Client: The target is a fibronectin type-III domain of human collagen alpha-1(VII): PSIELRVVDTSIDSVTLAWTPVSRASSYILSWRPLRGPGQEVPGSPQTLPGISSSQRVTGLEPGVSYIFSLTPVLDGVRGPEASVTQTPVCPRG

The starting antibody Fv, with heavy (HC) and light (LC) chains each numbered sequentially: VH: EVQLQQSGAELVKPGASVKLSCTSSGFPFTFSLIQWVKQRPEEGLEWIGRINLNNGEIKYDPKFQGKATITVDTSSNTAYLQLNSLTSEDTALYYCTRADVEYDTLKFYWGQGTLVTVSA VL: DIQMTQSPASLSASVGETVTITCRASGNILGSLSWFQQKQGKSPQLLVYSSSYLADGVPSRFSGSGSGTQYSLKINSLQPEDFGTYYCQHLLDTPFTFGGGTKLEIK

Modelled complex:
């Protein structure tokens, strides 16, 4: 099994992600980058999250731009398999 | 049933270089942590460095910066440790280890060790 | 860099006894600590990871505990196959340093 990374909320400039916690993880590495059509995209700086984390709000995103979000669990300095999801920040509608 | 097979013993002169190998069976190799560890006779374990195969990042203990070089050939599932400018202080047993994360479980595997003897 | 201080350096015990080995880190390692057993003439083998979780196949008489800077490995009811040398290693940040080892000998 692998981490199931999901989008649970969006706004004009943010995306909130959630995942089933890996009970023995010491940390997670979260990164994101925009998908701007053909050409080379520069990866953003990753964010290290505590091992007890199960969600994270990513802010400062460019409205209307699609992003790929990647989450890697870490157990004792050893990285596990990456999970990813694509999302465009948009205002939610009920 | 991951197994790590290390290259055979080396007898080398001071000042020379040596390149040790560590070949892994039991795929996949591409998402593992590979570490190299030194053990002098009657001494404990000393961490040399590691490579994260997830992203290719290599780190060394400062004591081994310039002494040791870690490389990997993923097509042959082989990691290498090169030791330069050998002195008698480098005489030791050198282990490779592989660590894998399987969801919430950490697995460690150790090679059998390679003895390097530096002798005039 | 985090240094690991392991004690005792050697320990004599009889079959059936309970022993405890400790490792102290010079800074908080957040439970990112593994214990290894090395029998004479053999490679080390993983016993415990993440301070308290037993590796596959490790008997339940082994247990790990601790947090912050203090960690312990306890061996209940020693068996003849438990004699050898034990090492801790932290895996929080590089360098992933080892403790100095504890040689467990039959009394």
């Amino acid at each position: 099994p692998s981490i199931e990374l999901r989008v649970v909320d969006t706004s004009i400039d943010s995306v909130t992600l959630a995942w089933t916690p890996v009970s023995r993880a010491s940390s997670y590495i979260l990164s994101w980058r925009p998908l701007r059509g053909p050409g080379q995209e520069v990866p953003g700086s990753p964010q290290t999250l505590p091992g007890i984390s199960s969600s994270q709000r990513v802010t400062g995103l460019e409205p209307g731009v699609s992003y790929i979000f990647s989450l890697t669990p870490v157990l004792d300095g050893v990285r596990g398999p990456e999970a990813s999801v694509t999302q465009t920040p948009v205002c939610p509608r009920g | 049933e991951v197994q790590l097979q290390q290259s055979g013993a080396e007898l080398v002169k001071p000042g020379a270089s040596v390149k040790l190998s560590c070949t892994s069976s039991g795929f996949p190799f591409t998402f593992s942590l590979i570490q190299w560890v030194k053990q002098r006779p009657e001494e404990g374990l000393e961490w040399i460095g590691r490579i994260n195969l997830n992203n290719g990042e290599i780190k060394y203990d400062p004591k081994f910066q310039g002494k040791a070089t870690i490389t990997v050939d993923t097509s042959s599932n082989t990691a290498y440790l090169q030791l330069n400018s050998l002195t008698s202080e480098d005489t030791a047993l050198y282990y490779c280890t592989r660590a894998d994360v399987e969801y919430d479980t950490l697995k460690f595997y150790w090679g059998q060790g390679t003895l390097v003897t530096v002798s005039a | 860099d985090i240094q690991m201080t392991q004690s005792p350096a050697s320990l004599s015990a009889s079959v059936g006894e309970t022993v405890t080995i400790t490792c102290r880190a010079s800074g908080n390692i957040l439970g990112s600590l593994s214990w290894f057993q090395q029998k004479q003439g053999k490679s080390p083998q993983l016993l415990v990871y993440s301070s308290s979780y037993l590796a596959d196949g490790v008997p339940s008489r082994f247990s790990g505990s601790g947090s912050g800077t203090q960690y312990s490995l306890k061996i209940n009811s020693l068996q003849p196959e438990d004699f050898g040398t034990y090492y801790c290693q932290h895996l929080l940040d590089t360098p992933f340093t080892f403790g100095g080892g504890t040689k467990l000998e039959i009394k």

Consultant: Every structure and change in binding here is computed, not measured.

Client: Would LC Y53Q, L91K and F96L make a stronger or weaker candidate?

Consultant: Weaker, the prediction suggests. Originally, LC Y53 rests against target R24, while LC L91 meets target D76 and shares a backbone hydrogen bond with G77. LC F96 has no stable contact. The variant cannot be placed reliably, leaving the cause open.

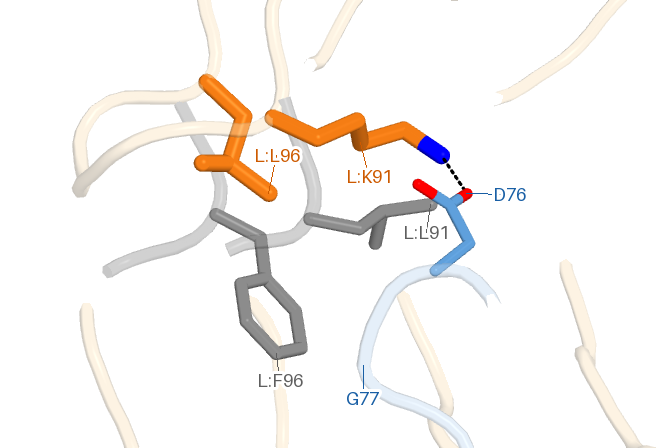
LC L91K and F96L near target D76 and G77, with old side chains gray, new ones orange and target residues blue. In every panel, a dashed line is a polar contact in that particular model; the description keeps to bonds found in a majority of the models.

Client: Good or bad for binding: HC T105Y with LC S50Y and L91Q?

Consultant: Predicted to be bad, with no dependable binding position. HC T105 only grazes the target, but LC S50 in CDR-L2 hydrogen-bonds to target D76, where tyrosine may be too bulky.

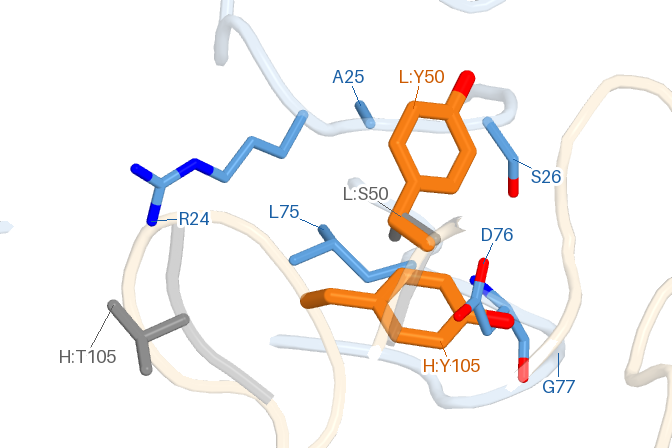
LC S50Y and HC T105Y, overlaid on the earlier pose near target R24 and D76.

Client: Do HC F31N, V101A and D104L cost us anything?

Consultant: No, predicted binding improves, making this the best design so far. In CDR-H3, HC L104 trades aspartate's contact with target R24 for V22, P73 and P81, a nonpolar patch that plausibly suits leucine. HC A101 keeps target L75 and V78 but releases R79 and G80; HC 31 still just brushes R79. LC S34 also gains a hydrogen bond to target D76.

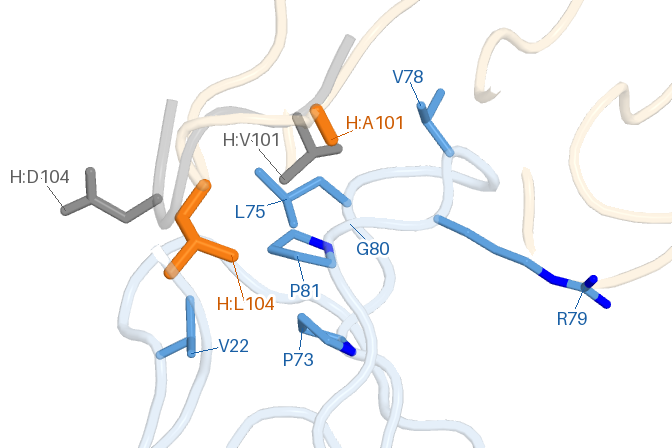
HC V101A and D104L beside target V22, P73, L75, V78 and P81.

Client: How do HC N31F and A101G with LC Y53N alter recognition?

Consultant: Predicted recognition worsens sharply, and placement becomes uncertain. Glycine removes the HC A101 methyl group lying against target L75 and V78, and may loosen the loop. LC 53 also gives up the ring that meets target S23 and R24.

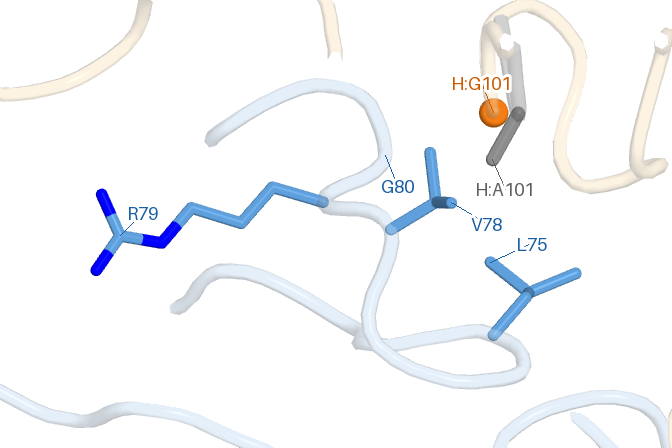
HC A101G near target L75 and V78.

Client: Is the binder worse after HC N54G, E102S and T105F?

Consultant: Yes, it is predicted to bind much worse. HC N54 normally touches target R79 and HC T105 touches R24, while HC E102 is peripheral. Without a credible modelled complex, I cannot single out a substitution.

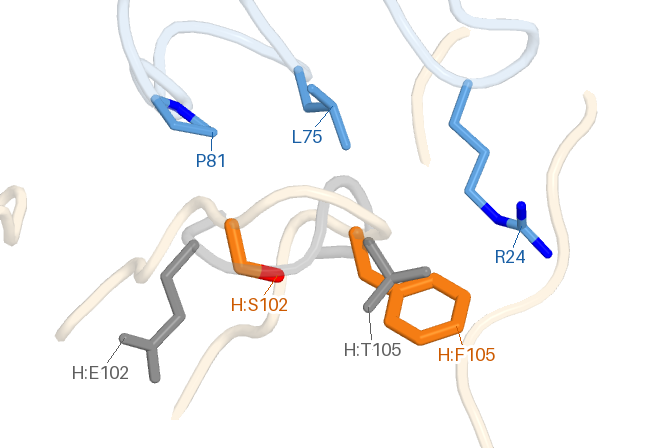
HC E102S and T105F, overlaid on the earlier pose near target R24, L75 and P81.

Client: Is HC L104G with LC Y53N likely to gain or lose affinity?

Consultant: Likely to lose a great deal, and no clear binding position emerges. Glycine leaves no side chain to cover target V22, P73 and P81, though the LC substitution could also contribute.

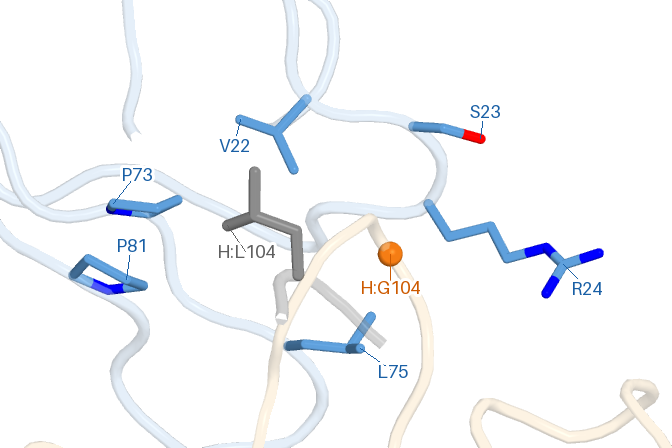
HC L104G beside target V22, P73 and P81.

Client: Would HC L104G and T105I with LC Y53N be stronger or weaker?

Consultant: Weaker in the prediction than the best design so far, though less drastically than that pair alone. Isoleucine, replacing the threonine against target R24, might restore some nonpolar surface, but the placement is too uncertain to tell.

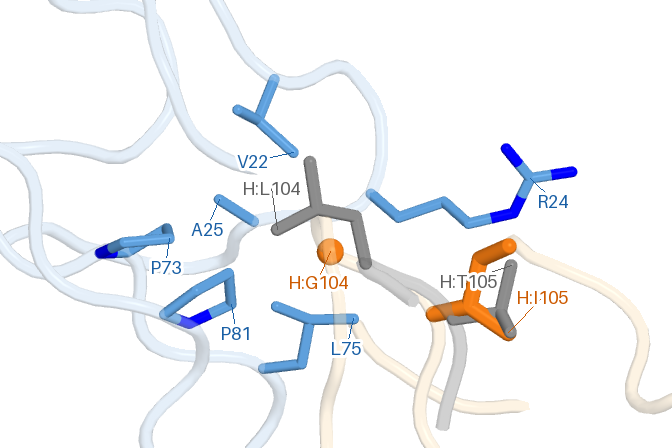
HC L104G and T105I, overlaid on the earlier pose near target V22, R24 and P73.

Client: Good or bad: HC T105N with LC S34D and S50L?

Consultant: Very bad, computationally, with no reliable fit. Both LC serines hydrogen-bond to target D76. Aspartate would bring a repelling charge and leucine lacks a hydroxyl, either of which could explain it. HC T105N also alters a contact with target R24.

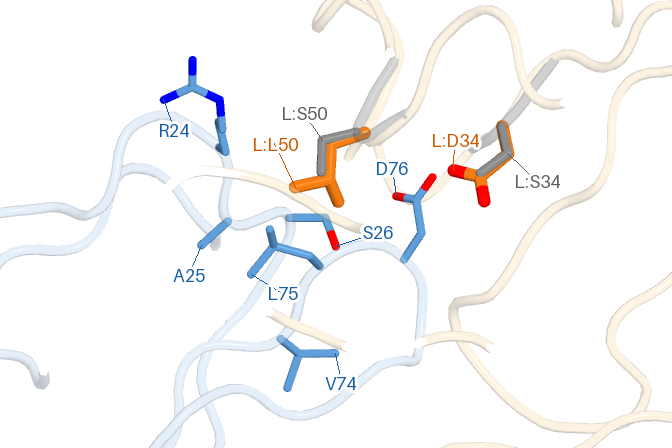
LC S50L and S34D, overlaid on the earlier pose around target D76.

Client: Do HC N55S and L104D with LC L33M cost us binding?

Consultant: Yes, predicted binding falls, and the fit is unresolved. Restoring aspartate at HC 104 probably suits the target's nonpolar patch poorly. HC N55 only skims target R79, and LC L33 bonds to D76 through its backbone, which methionine could preserve.

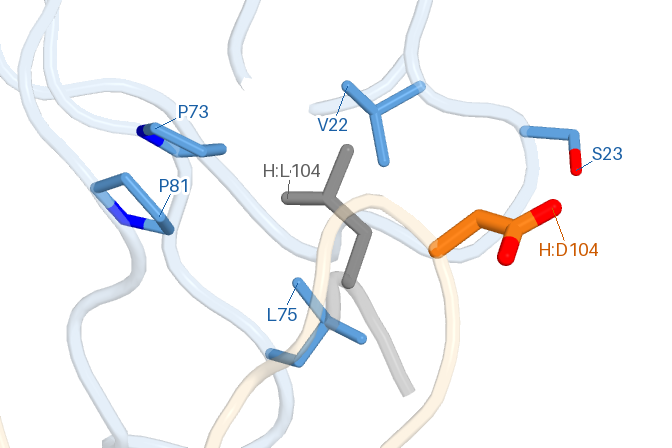
HC L104D near target V22, P73 and P81.

Client: How do HC N52D and T105R with LC L91F alter recognition?

Consultant: Predicted recognition improves, giving a new best design so far. HC 52 in CDR-H2 goes from marginal contact to a salt bridge with target R79, a plausible source of the gain. LC F91 lies against target D76 and G77, without the earlier backbone bond. The gain comes despite HC R105 sitting near the like-charged target R24 and LC S50 losing one bond to D76.

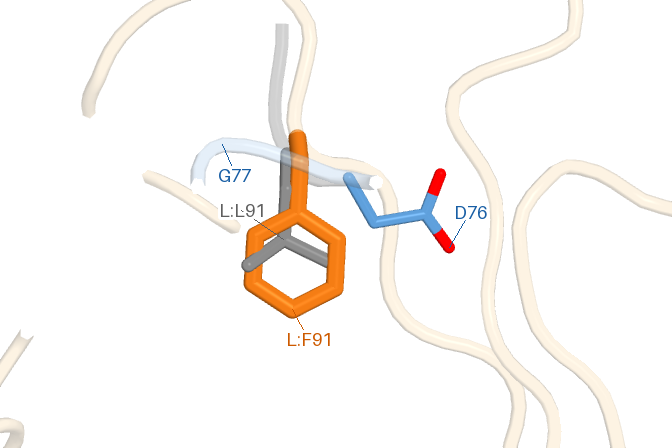
LC L91F against target D76 and G77.

Client: Is the binder worse after HC N55H and Y103H?

Consultant: No, it is predicted to bind about the same. HC H55 makes fuller contact with target R79, while HC H103 largely slips off target P1. The effects may be small or cancel, and neither substitution is kept.

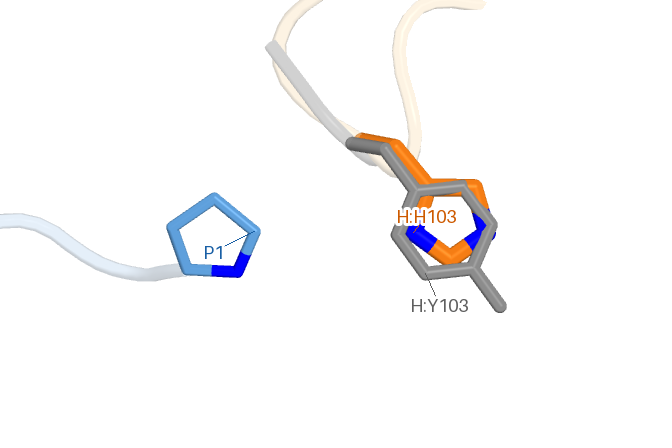
HC Y103H beside target P1.

Client: Should HC N54G and L104G with LC Y53N gain or lose affinity?

Consultant: They are expected to lose it. HC G54 lets go of target R79, HC G104 leaves the nonpolar patch, and LC N53 keeps target R24 but loses S23. HC A99 and A101 also lose contact with target V78 and L75 respectively, suggesting CDR-H3 sits less snugly.

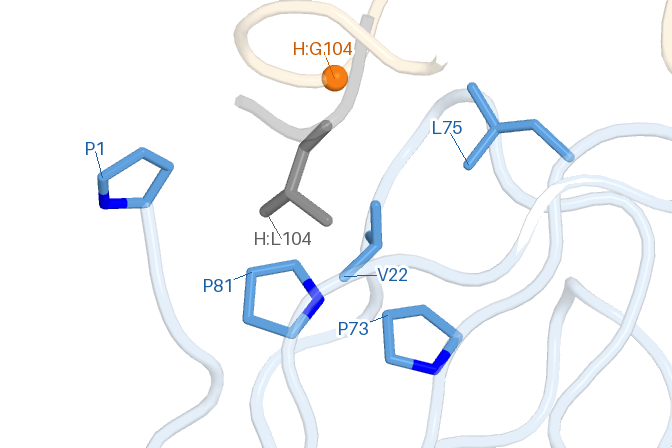
HC L104G near target V22, P73 and P81.

Client: Would HC N55D with LC Y53N be stronger or weaker?

Consultant: Stronger, by prediction, and it becomes the best design so far. HC D55 turns a glancing contact into another salt bridge with target R79. LC N53 again keeps R24 and loses S23; LC S50 regains its bond to target D76, while LC Y49 loses one to R24. LC Y53N is evidently tolerable here, so its companions may explain the earlier losses.

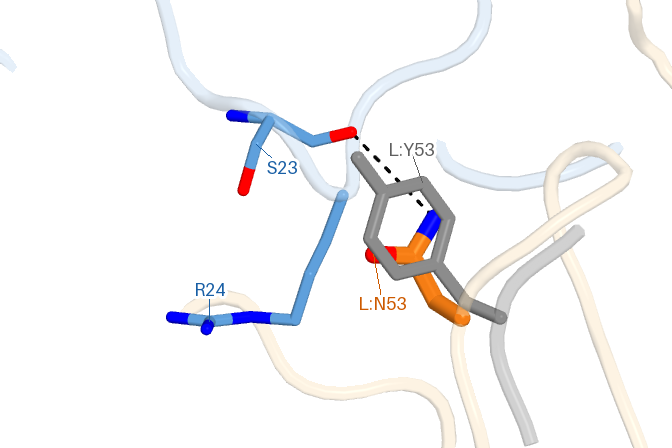
LC Y53N beside target S23 and R24.

Client: Good or bad: HC N54Y with LC S34R?

Consultant: Predicted to be very bad, without a convincing fit. Arginine might seem a natural partner for target D76, but probably cannot fit where the small LC S34 bonds to it. Tyrosine at HC 54 could likewise crowd target R79.

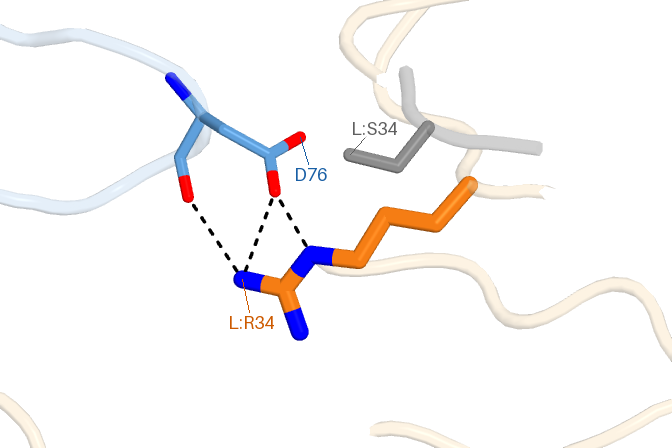
LC S34R near target D76.

Client: Do HC L33P and LC F91A cost us anything?

Consultant: No, predicted binding holds, though neither is carried forward. HC P33 mostly loses target V78, LC A91 keeps D76 but loses G77, and the HC D55 salt bridge disappears. New hydrogen bonds, from HC R50 to the target G77 backbone and LC S32 to D76, may compensate.

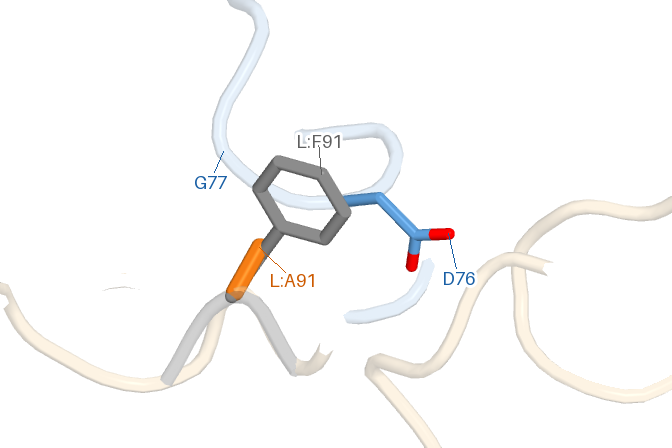
LC F91A near target D76 and G77.

Client: How do HC L104S and L106F with LC L33Q alter recognition?

Consultant: Predicted recognition is far worse, with no trustworthy placement. Serine is small and polar for the patch HC L104 covers, and phenylalanine may overfill the space HC L106 occupies against target L75 and V78. LC L33Q might disturb the backbone bond to target D76.

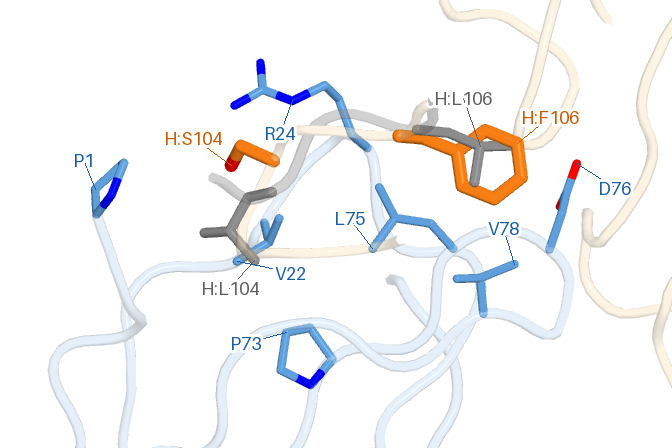
HC L104S and L106F, overlaid on the earlier pose near target V22, P73, L75 and V78.

Client: Is the binder worse after HC A99G with LC I29V and L92A?

Consultant: No, it is predicted to bind better, and all three are kept. The contacts do not explain why: HC 99 mostly withdraws from target V78, neither LC position steadily touches the target before or after, and LC S50 loses contact with target S26.

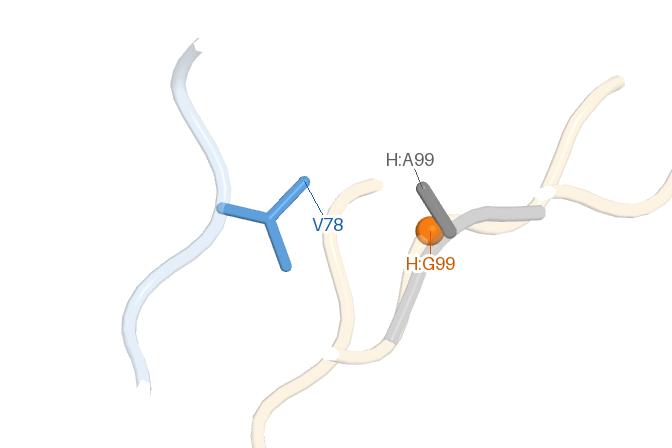
HC A99G beside target V78.

Client: Which design is best overall?

Consultant: That last one, predicted to bind far better than the start, with moderate confidence in its interface: VH: EVQLQQSGAELVKPGASVKLSCTSSGFPFTNSLIQWVKQRPEEGLEWIGRIDLNDGEIKYDPKFQGKATITVDTSSNTAYLQLNSLTSEDTALYYCTRGDAEYLRLKFYWGQGTLVTVSA VL: DIQMTQSPASLSASVGETVTITCRASGNVLGSLSWFQQKQGKSPQLLVYSSSNLADGVPSRFSGSGSGTQYSLKINSLQPEDFGTYYCQHFADTPFTFGGGTKLEIK

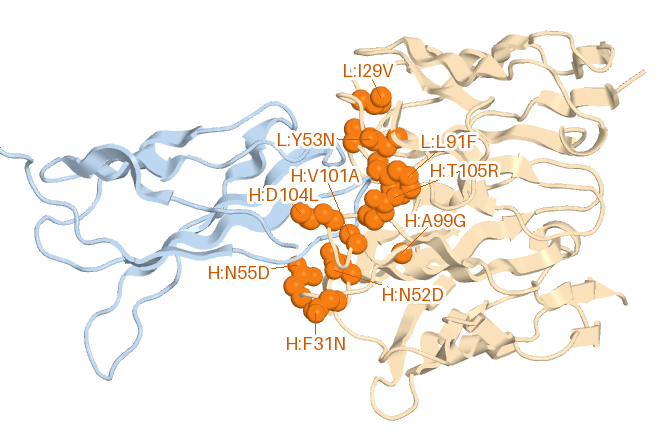
The final complex, target pale blue and binder pale orange, with changed side chains as orange spheres.

Client: What does this target want from a binder?

Consultant: The predictions favor nonpolar CDR-H3 side chains: leucine at HC 104 over target V22, P73 and P81, with HC A101 and L106 against L75 and V78. They favor aspartates at HC 52 and 55 flanking HC N54 to engage target R79, and small hydroxyl-bearing serines at LC 34 and 50 for target D76. LC 53 and 91 appear more flexible in what they accept.

They disfavor glycine or polar residues at HC 104, and bulky or charged replacements for those serines. Because substitutions came in groups, each of these preferences remains an inference.